# Fitting a nanobody to a helical patch of mixed polarity

A surface that mixes hydrophobic side chains with glutamates and lysines poses a chemical problem: a binder has to cover the greasy parts without burying a charge that has no partner. The target here was a bacterial protein annotated as a Tat (twin-arginine translocation) pathway signal sequence. All structures and binding effects below were computed, and none was measured.

Target: MERRHFIKRAGAAVALAGVGGGVLAACSPPASNQENSQTSETQETSPSMQNNEVIAHYVLFWLNDGLSEQEVNDFTGFFEELKTIPGIKSLHYGRAAATHQRDVVDNSFTYNLLVYFDSMDEINVYETHPIHLAAIEKYSKFWNKVVVHDSVLKQAVV

Starting nanobody: EVQLVESGGGLVQAGESLRLSCAASGSNLSDYAVGWYRQPPGKQREGVAAILTSGRTGYAESVKGRFAISKANAKNTVYLQMNSLRPEDTAVYYCKVFDTSKDYWGQGTQVTVSS

Folding the sequences together gives this model.
């Protein structure tokens, strides 16, 4: 019974997502020189949120093709780790739904993750949280592609 | 089978320091990320600090600047240095090894900080 301990550190984008090298690489463009000149009038609070707004952190994962069904199922342990991080408003994850196939439907992902936060501070704390970093290190070998969409949501009346 | 034993807890006054130890057997801690969690009285267990296989560390906001995680590979042990302790740091502290096949936890060590 051989276990597959493949370290497939597919790149990850800033936040959580990405394919390849670590998500932890805050690959900022070479704008570090601007830090010396941007001292004055700049206010970093432009992403300030209204009371009825939430941040949606939506992530799609494509797992490696060679994983067993058990390994694919065990991947949900990643989400179970993430839900223990304080400051999360809600967290949901799952597989693609068997809805009617249409040209605009892309259900090629293995799992998604939808996390809601009440503020930019809470998503920033989440992304740098020690449990988040450790969970990524443990589970990142299972995926080859990750896509992240972060958005500010307003409630539409239904 | 991996076994983890936490030690170093106790009763201290606010402002004092403690160092917790998490000694492992049955596995090499250098191969895994290791985290410290705590469970305050009547509250859910929360992550406090982690050290990655690269040696990179991370901390919960409530403990940044006061706590430091480190490891001693020769002793197969991870430490949590806790400085400037506050009554709200009172909790049972657990270490955890992040293994892809199974998570391993210690039994916990009580830390009580009196004002």
């Amino acid at each position: 019974m051989e276990r597959r301990h493949f370290i497939k550190r597919a790149g990850a984008a800033v936040a959580l997502a990405g394919v390849g090298g670590g998500v932890l690489a805050a690959c900022s463009p070479p704008a570090s020189n601007q830090e010396n000149s941007q001292t004055s009038e700049t206010q970093e609070t432009s992403p300030s949120m209204q009371n009825n707004e939430v941040i949606a952190h939506y992530v799609l994962f494509w797992l490696n093709d060679g994983l067993s069904e058990q390994e694919v199922n065990d991947f949900t342990g990643f989400f179970e780790e993430l839900k223990t991080i304080p400051g999360i408003k809600s967290l949901h994850y799952g597989r693609a739904a068997a809805t009617h196939q249409r040209d605009v439907v892309d259900n090629s992902f293995t799992y998604n993750l939808l996390v809601y936060f009440d503020s930019m501070d809470e998503i920033n704390v989440y992304e740098t949280h020690p449990i988040h970093l450790a969970a990524i290190e443990k589970y990142s070998k299972f995926w080859n592609k990750v896509v992240v969409h972060d958005s500010v949501l307003k409630q539409a009346v239904v | 089978e991996v076994q983890l034993v936490e030690s170093g807890g106790g009763l201290v006054q606010a402002g004092e320091s403690l160092r917790l130890s998490c000694a492992a057997s049955g596995s090499n801690l250098s191969d895994y990320a290791v985290g410290w969690y705590r469970q305050p009285p009547g509250k859910q267990r929360e992550g406090v600090a982690a050290i990655l296989t690269s040696g990179r560390t991370g901390y919960a906001e409530s403990v940044k600047g006061r706590f430091a995680i480190s490891k001693a590979n020769a002793k197969n042990t991870v430490y949590l240095q806790m400085n400037s302790l506050r009554p709200e740091d009172t909790a049972v502290y657990y270490c955890k090894v992040f293994d892809t096949s199974k998570d391993y936890w210690g039994q916990g060590t009580q830390v009580t900080v009196s004002s």

Numbering runs sequentially along each chain, without an antibody scheme. Each variant was built on, and compared with, the best design so far, called the parent sequence. Mutations always refer to the nanobody.

## The CDR2 and CDR3 contacts

The first variant combined R56->L and K96->H. R56 had no steady contact, while K96 formed a salt bridge with target E81. Swapped into the parent sequence, the pair was predicted to impair binding. No reliable pose emerged. Mostly neutral histidine would replace that salt bridge poorly, though either mutation could have been responsible.

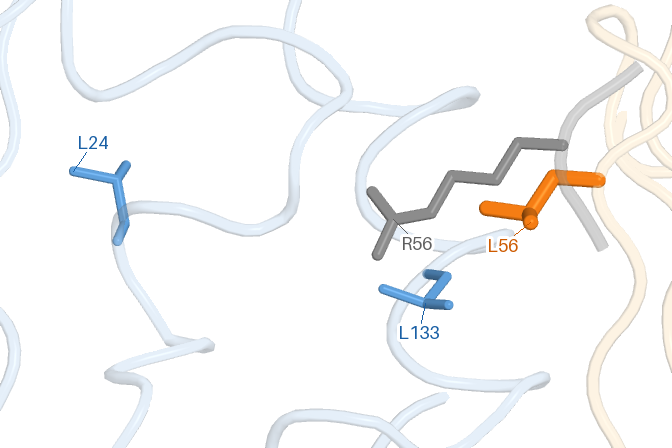
R56->L near target L24 and L133, with the old side chain gray, the new one orange and target residues blue. Each close-up shows one of several predicted models, with close polar atoms joined by dashes; the description keeps to bonds found in a majority of the models.

Next came Y59->F and D99->E. Y59 grazed target P130, and D99 made a backbone hydrogen bond to target K138. The modelled interface was plausibly more stable, and this variant became the parent sequence. Both contacts persisted, while binder R56 gained packing on target L133 and binder T100 stopped packing on K138. These shifts did not clearly explain the gain.

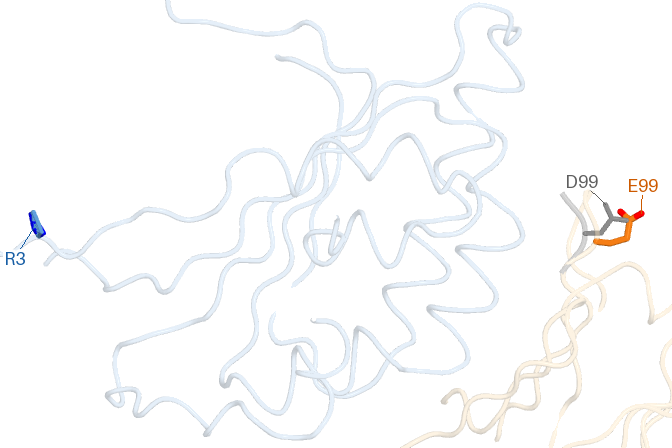
D99->E, shown with target R3.

L52->I altered a CDR2 residue lying against target L133, A134 and E137. Predicted binding was stronger, so the mutation was kept. Isoleucine retained L133 and E137 but let go of A134. Its beta-branched shape may have suited the helix surface better despite touching less of it.

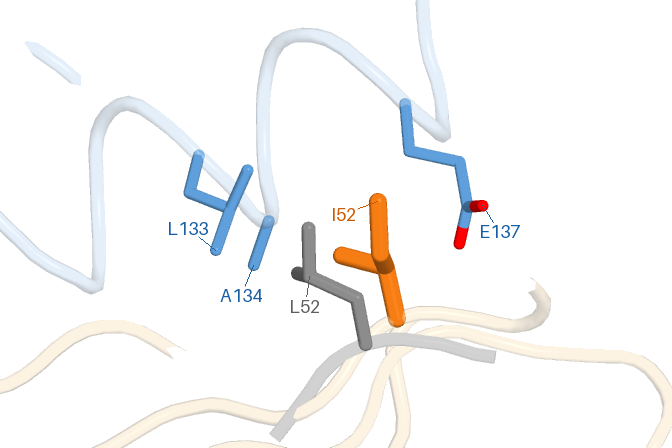
L52->I beside target L133, A134 and E137.

I52->M arrived with S54->G. I52 rested on target L133 and E137, and S54 brushed E137. The computed verdict was probable impairment. Methionine regained A134, while glycine made no lasting contact. Both residues are more flexible than those they replaced, which may have made the loop costlier to order.

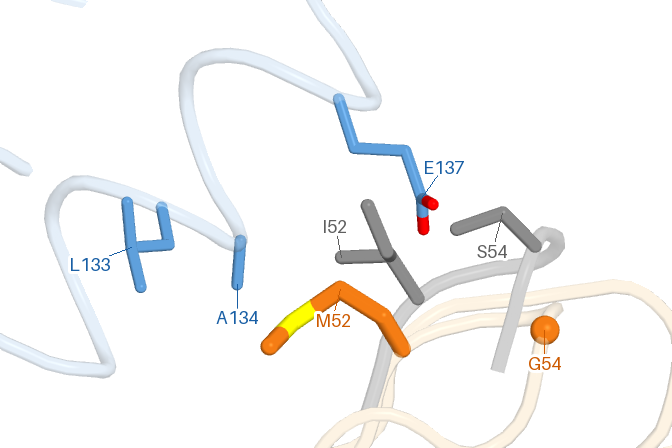
I52->M and S54->G with target L133, A134 and E137.

G58->Y replaced a glycine in faint contact with target P130 and L133. The model suggested that the binder likely bound far more loosely. It could not be placed with confidence, probably because an aromatic ring had no room so close to the helix.

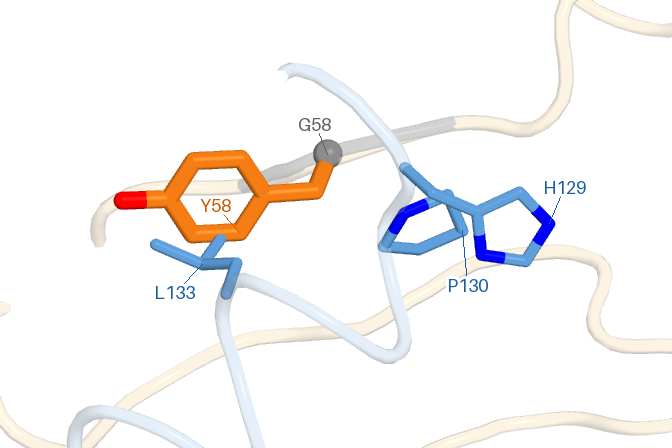
G58->Y laid onto the parent's pose, with target H129, P130 and L133.

T53->R changed a residue that packed on target E137 and hydrogen-bonded to it through both backbone and side chain. In the parent sequence, this swap impaired predicted binding. Arginine kept the packing and backbone bond, trading the side-chain bond for a salt bridge. An exposed ion pair on a long, mobile side chain was perhaps worth less than threonine's compact hydrogen bond.

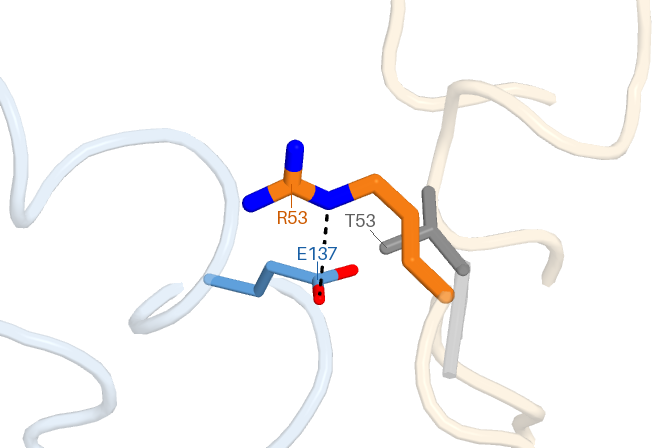
T53->R next to target E137.

T57->S was paired with F98->W. T57 lightly touched target L133, while F98 in CDR3 packed against target E81, A134 and K138. The computed interface was plausibly more stable, and both mutations were carried forward. Serine kept the light touch, and tryptophan hydrogen-bonded to E81 while still covering A134 and K138. The indole NH, a donor that phenylalanine lacks, offered a reasonable explanation, although it was never tested alone.

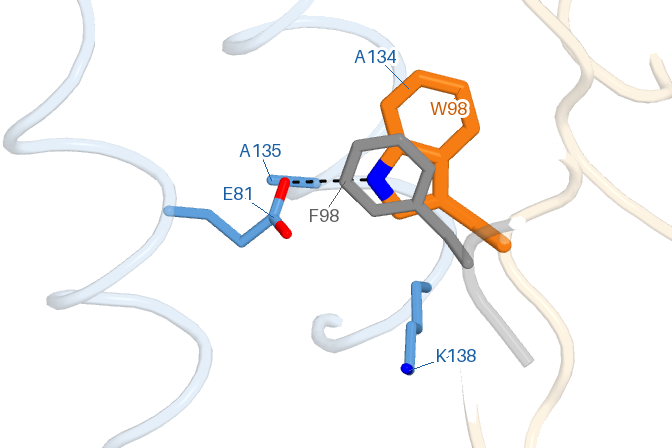
F98->W among target E81, A134, A135 and K138.

## The CDR2 strand and its surroundings

S57->P changed the serine skimming target L133. Binding was expected to be weaker. Proline skimmed the same residue, but binder E61 lost its packing on target V125 as binder W98 picked up target I131. Proline's constrained backbone may have distorted the strand and shifted the fit.

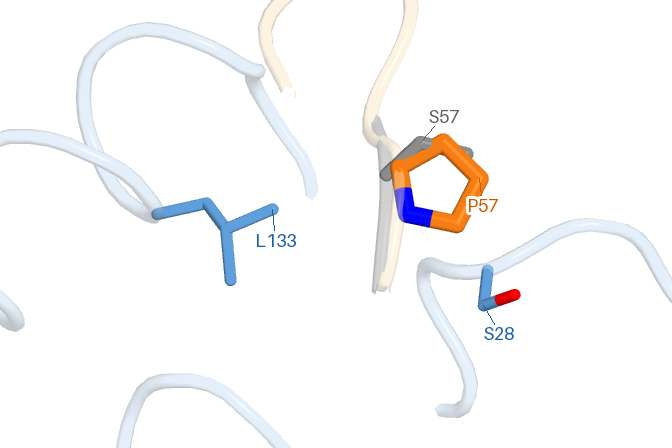
S57->P with target S28 and L133, the parent laid onto the variant's pose.

Another variant joined I52->K with G58->Y. I52 packed on target L133 and E137, and G58 lay just within reach of target T128, P130 and L133. The prediction was a probable severe impairment, with no dependable pose. Tyrosine alone had already done comparable damage, so this revealed little about lysine.

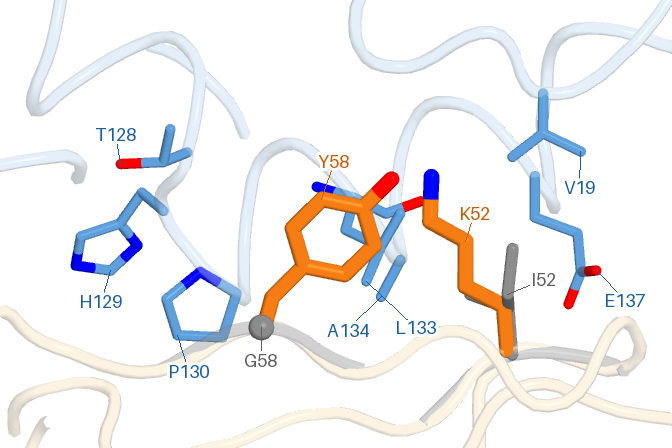
I52->K and G58->Y laid onto the parent's pose, with target T128, H129, P130, L133, A134 and E137.

G58->S came with K102->R. G58 had those same faint contacts, and K102 in CDR3 only grazed target K138. The binder likely bound more loosely, according to the model. Serine hydrogen-bonded to the backbone of target T128 and packed on P130 and L133, while arginine remained peripheral. Even a small side chain at 58 may have crowded the interface, though the arginine's effect could not be separated.

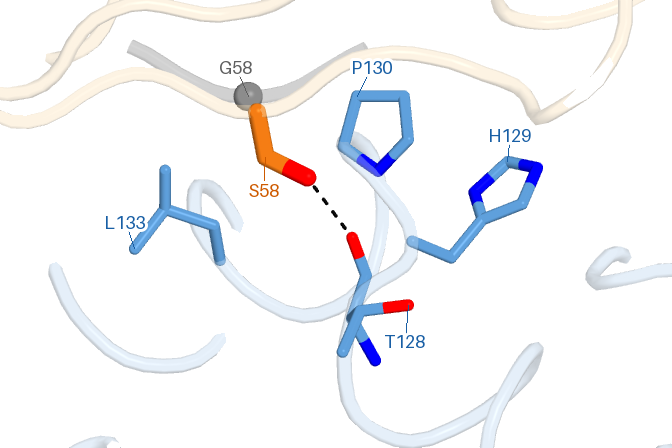
G58->S against target T128, H129, P130 and L133.

## CDR1 and the other loops along the helix

A33->M was combined with K96->N. A33 in CDR1 sat against target A134 and made a backbone hydrogen bond to target E137, while K96 paired with target E81. Introduced into the parent sequence, these mutations sharply impaired predicted binding, and no trustworthy pose was found. Methionine may have overfilled an alanine-sized space, and asparagine could not form the salt bridge.

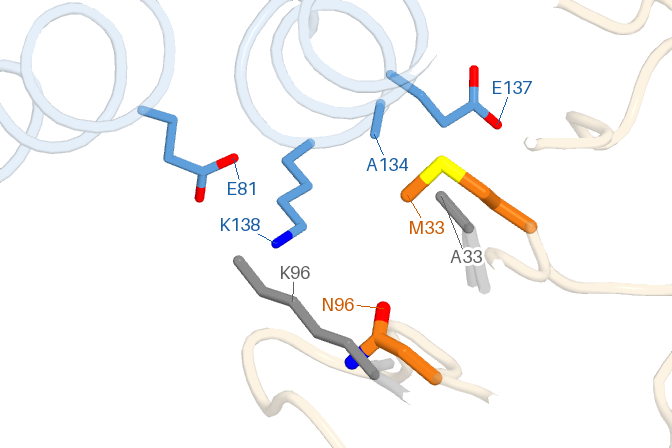
A33->M and K96->N with target E81, A134, E137 and K138.

Y32->N accompanied R56->G. Y32 had marginal contact with target E137, and R56 packed on target L133. The predicted interface was plausibly less stable. Asparagine stayed marginal, and glycine hardly reached L133. Losing arginine's aliphatic stem may have uncovered that leucine, although removing the tyrosine could also have mattered.

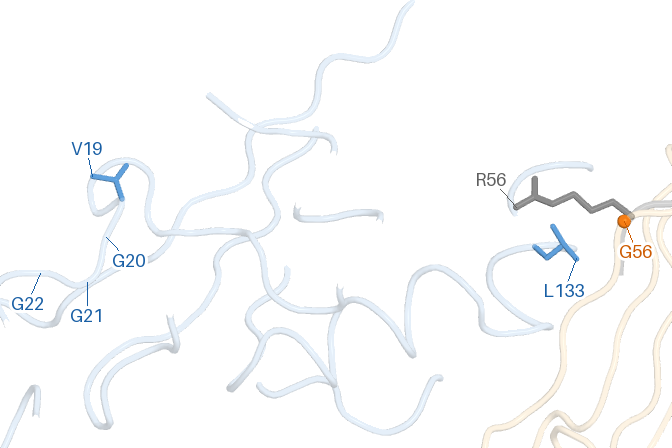
R56->G with target V19, G20, G21, G22 and L133.

R56->M and G58->D changed the arginine on target L133 and the glycine near target T128, P130 and L133. Computed binding was much weaker. No convincing pose remained to inspect, but a carboxylate forced against proline and leucine would be costly to desolvate. Methionine's share was unknown.

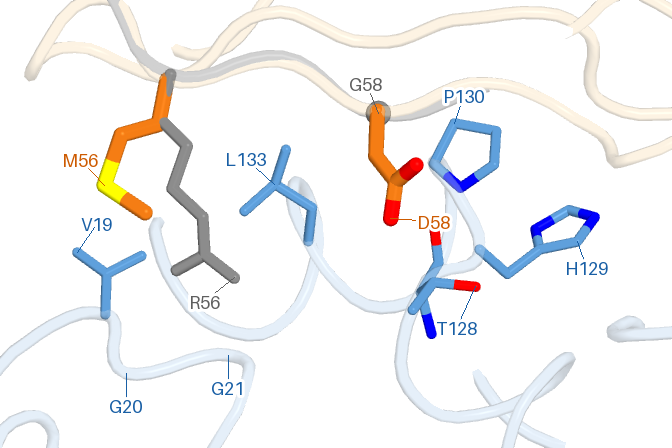
R56->M and G58->D laid onto the parent's pose, with target residues including T128, H129, P130 and L133.

I52->V shortened the side chain resting on target L133 and E137. The prediction was a probable wash, and the parent sequence stayed. Valine held both contacts, although binder R56 lost its packing on L133. This suggested that beta-branching mattered more than isoleucine's extra carbon.

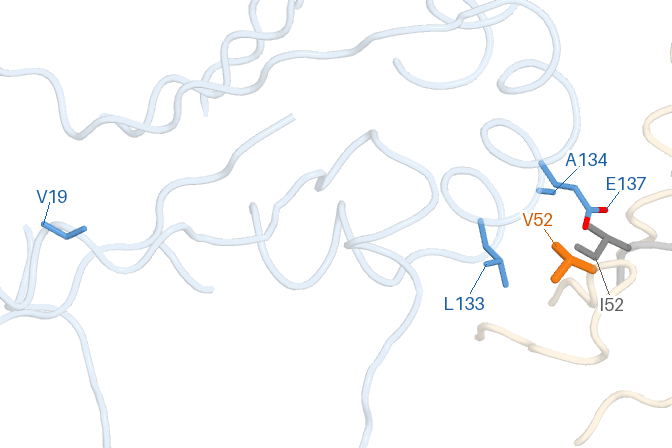
I52->V with target V19, L133, A134 and E137.

A33->S was tried with D103->S. A33 met target A134 and E137, while D103 formed a salt bridge with target K138 but sat near the like charge of target E81. In the model, the binder likely bound much more loosely, and its placement became uncertain. Any relief from repulsion may have been outweighed by losing the salt bridge or by putting a hydroxyl against A134.

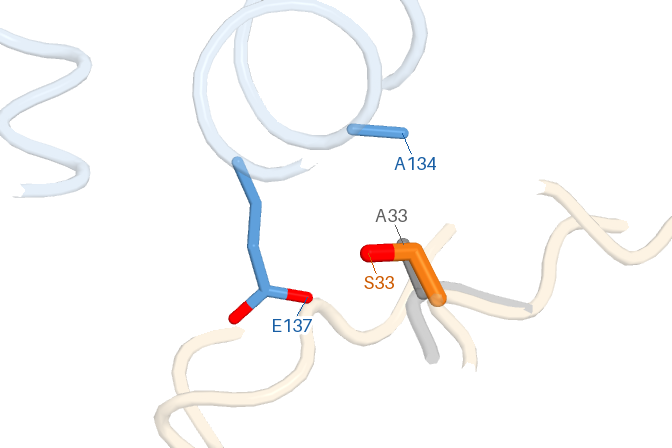
A33->S laid onto the parent's pose, with target A134 and E137.

A33->V and I52->R changed the alanine on target A134 and E137 and the isoleucine on target L133 and E137. Placed in the parent sequence, they were predicted to impair binding greatly, leaving no credible pose. Valine could have crowded the helix, or arginine could have brought charge onto a hydrophobic contact.

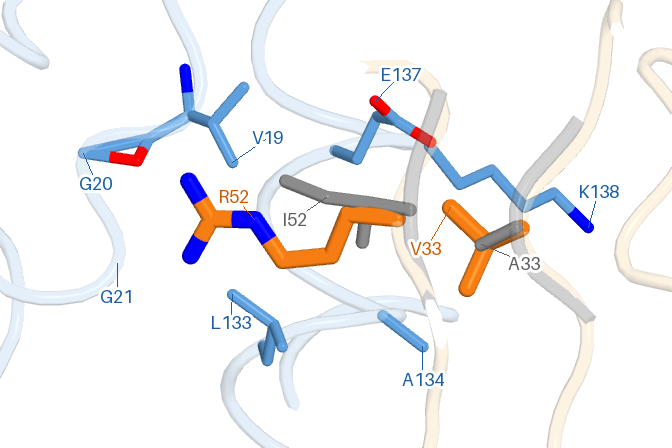
I52->R and A33->V laid onto the parent's pose, with target residues including L133, A134, E137 and K138.

## The whole interface

The best design carried L52->I, T57->S, Y59->F, F98->W and D99->E. It was predicted to bind far better than the starting nanobody, with a confidently modelled interface.

Final nanobody: EVQLVESGGGLVQAGESLRLSCAASGSNLSDYAVGWYRQPPGKQREGVAAIITSGRSGFAESVKGRFAISKANAKNTVYLQMNSLRPEDTAVYYCKVWETSKDYWGQGTQVTVSS

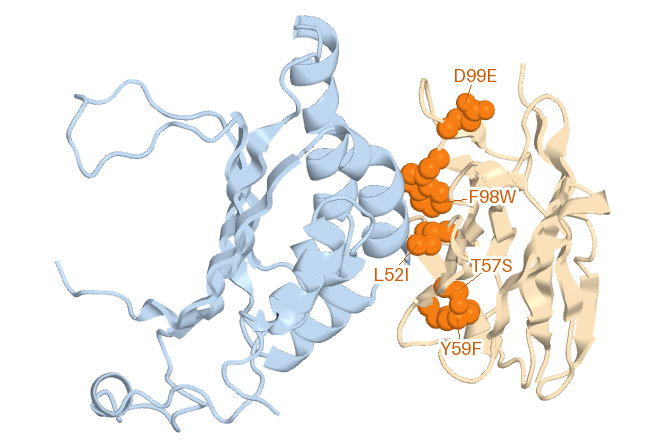
The final complex, with the target pale blue, the binder pale orange and side chains that differ from the start as orange spheres.

The predictions favored a close fit along the target helix spanning P130 to K141. On the binder, that meant a beta-branched hydrophobe at 52 against target L133, glycine at 58, and threonine at 53 to hydrogen-bond with target E137. Binder Y37 and A50 covered target I131 and P130. Alanine at 33 and arginine at 56 also looked worth keeping, though both were only changed alongside other mutations.

At the charged edge, the favored arrangement had binder K96 and W98 engaging target E81, D103 and the E99 backbone holding target K138, and T100 bonding to target K141. The models argued against bulk at 58, proline at 57 and arginine at 53. On evidence from paired mutations, they also discouraged charge at 52 or 58 and removing either salt bridge. Extra contacts did not reliably improve predicted binding, and side chains that fitted the available space generally fared better.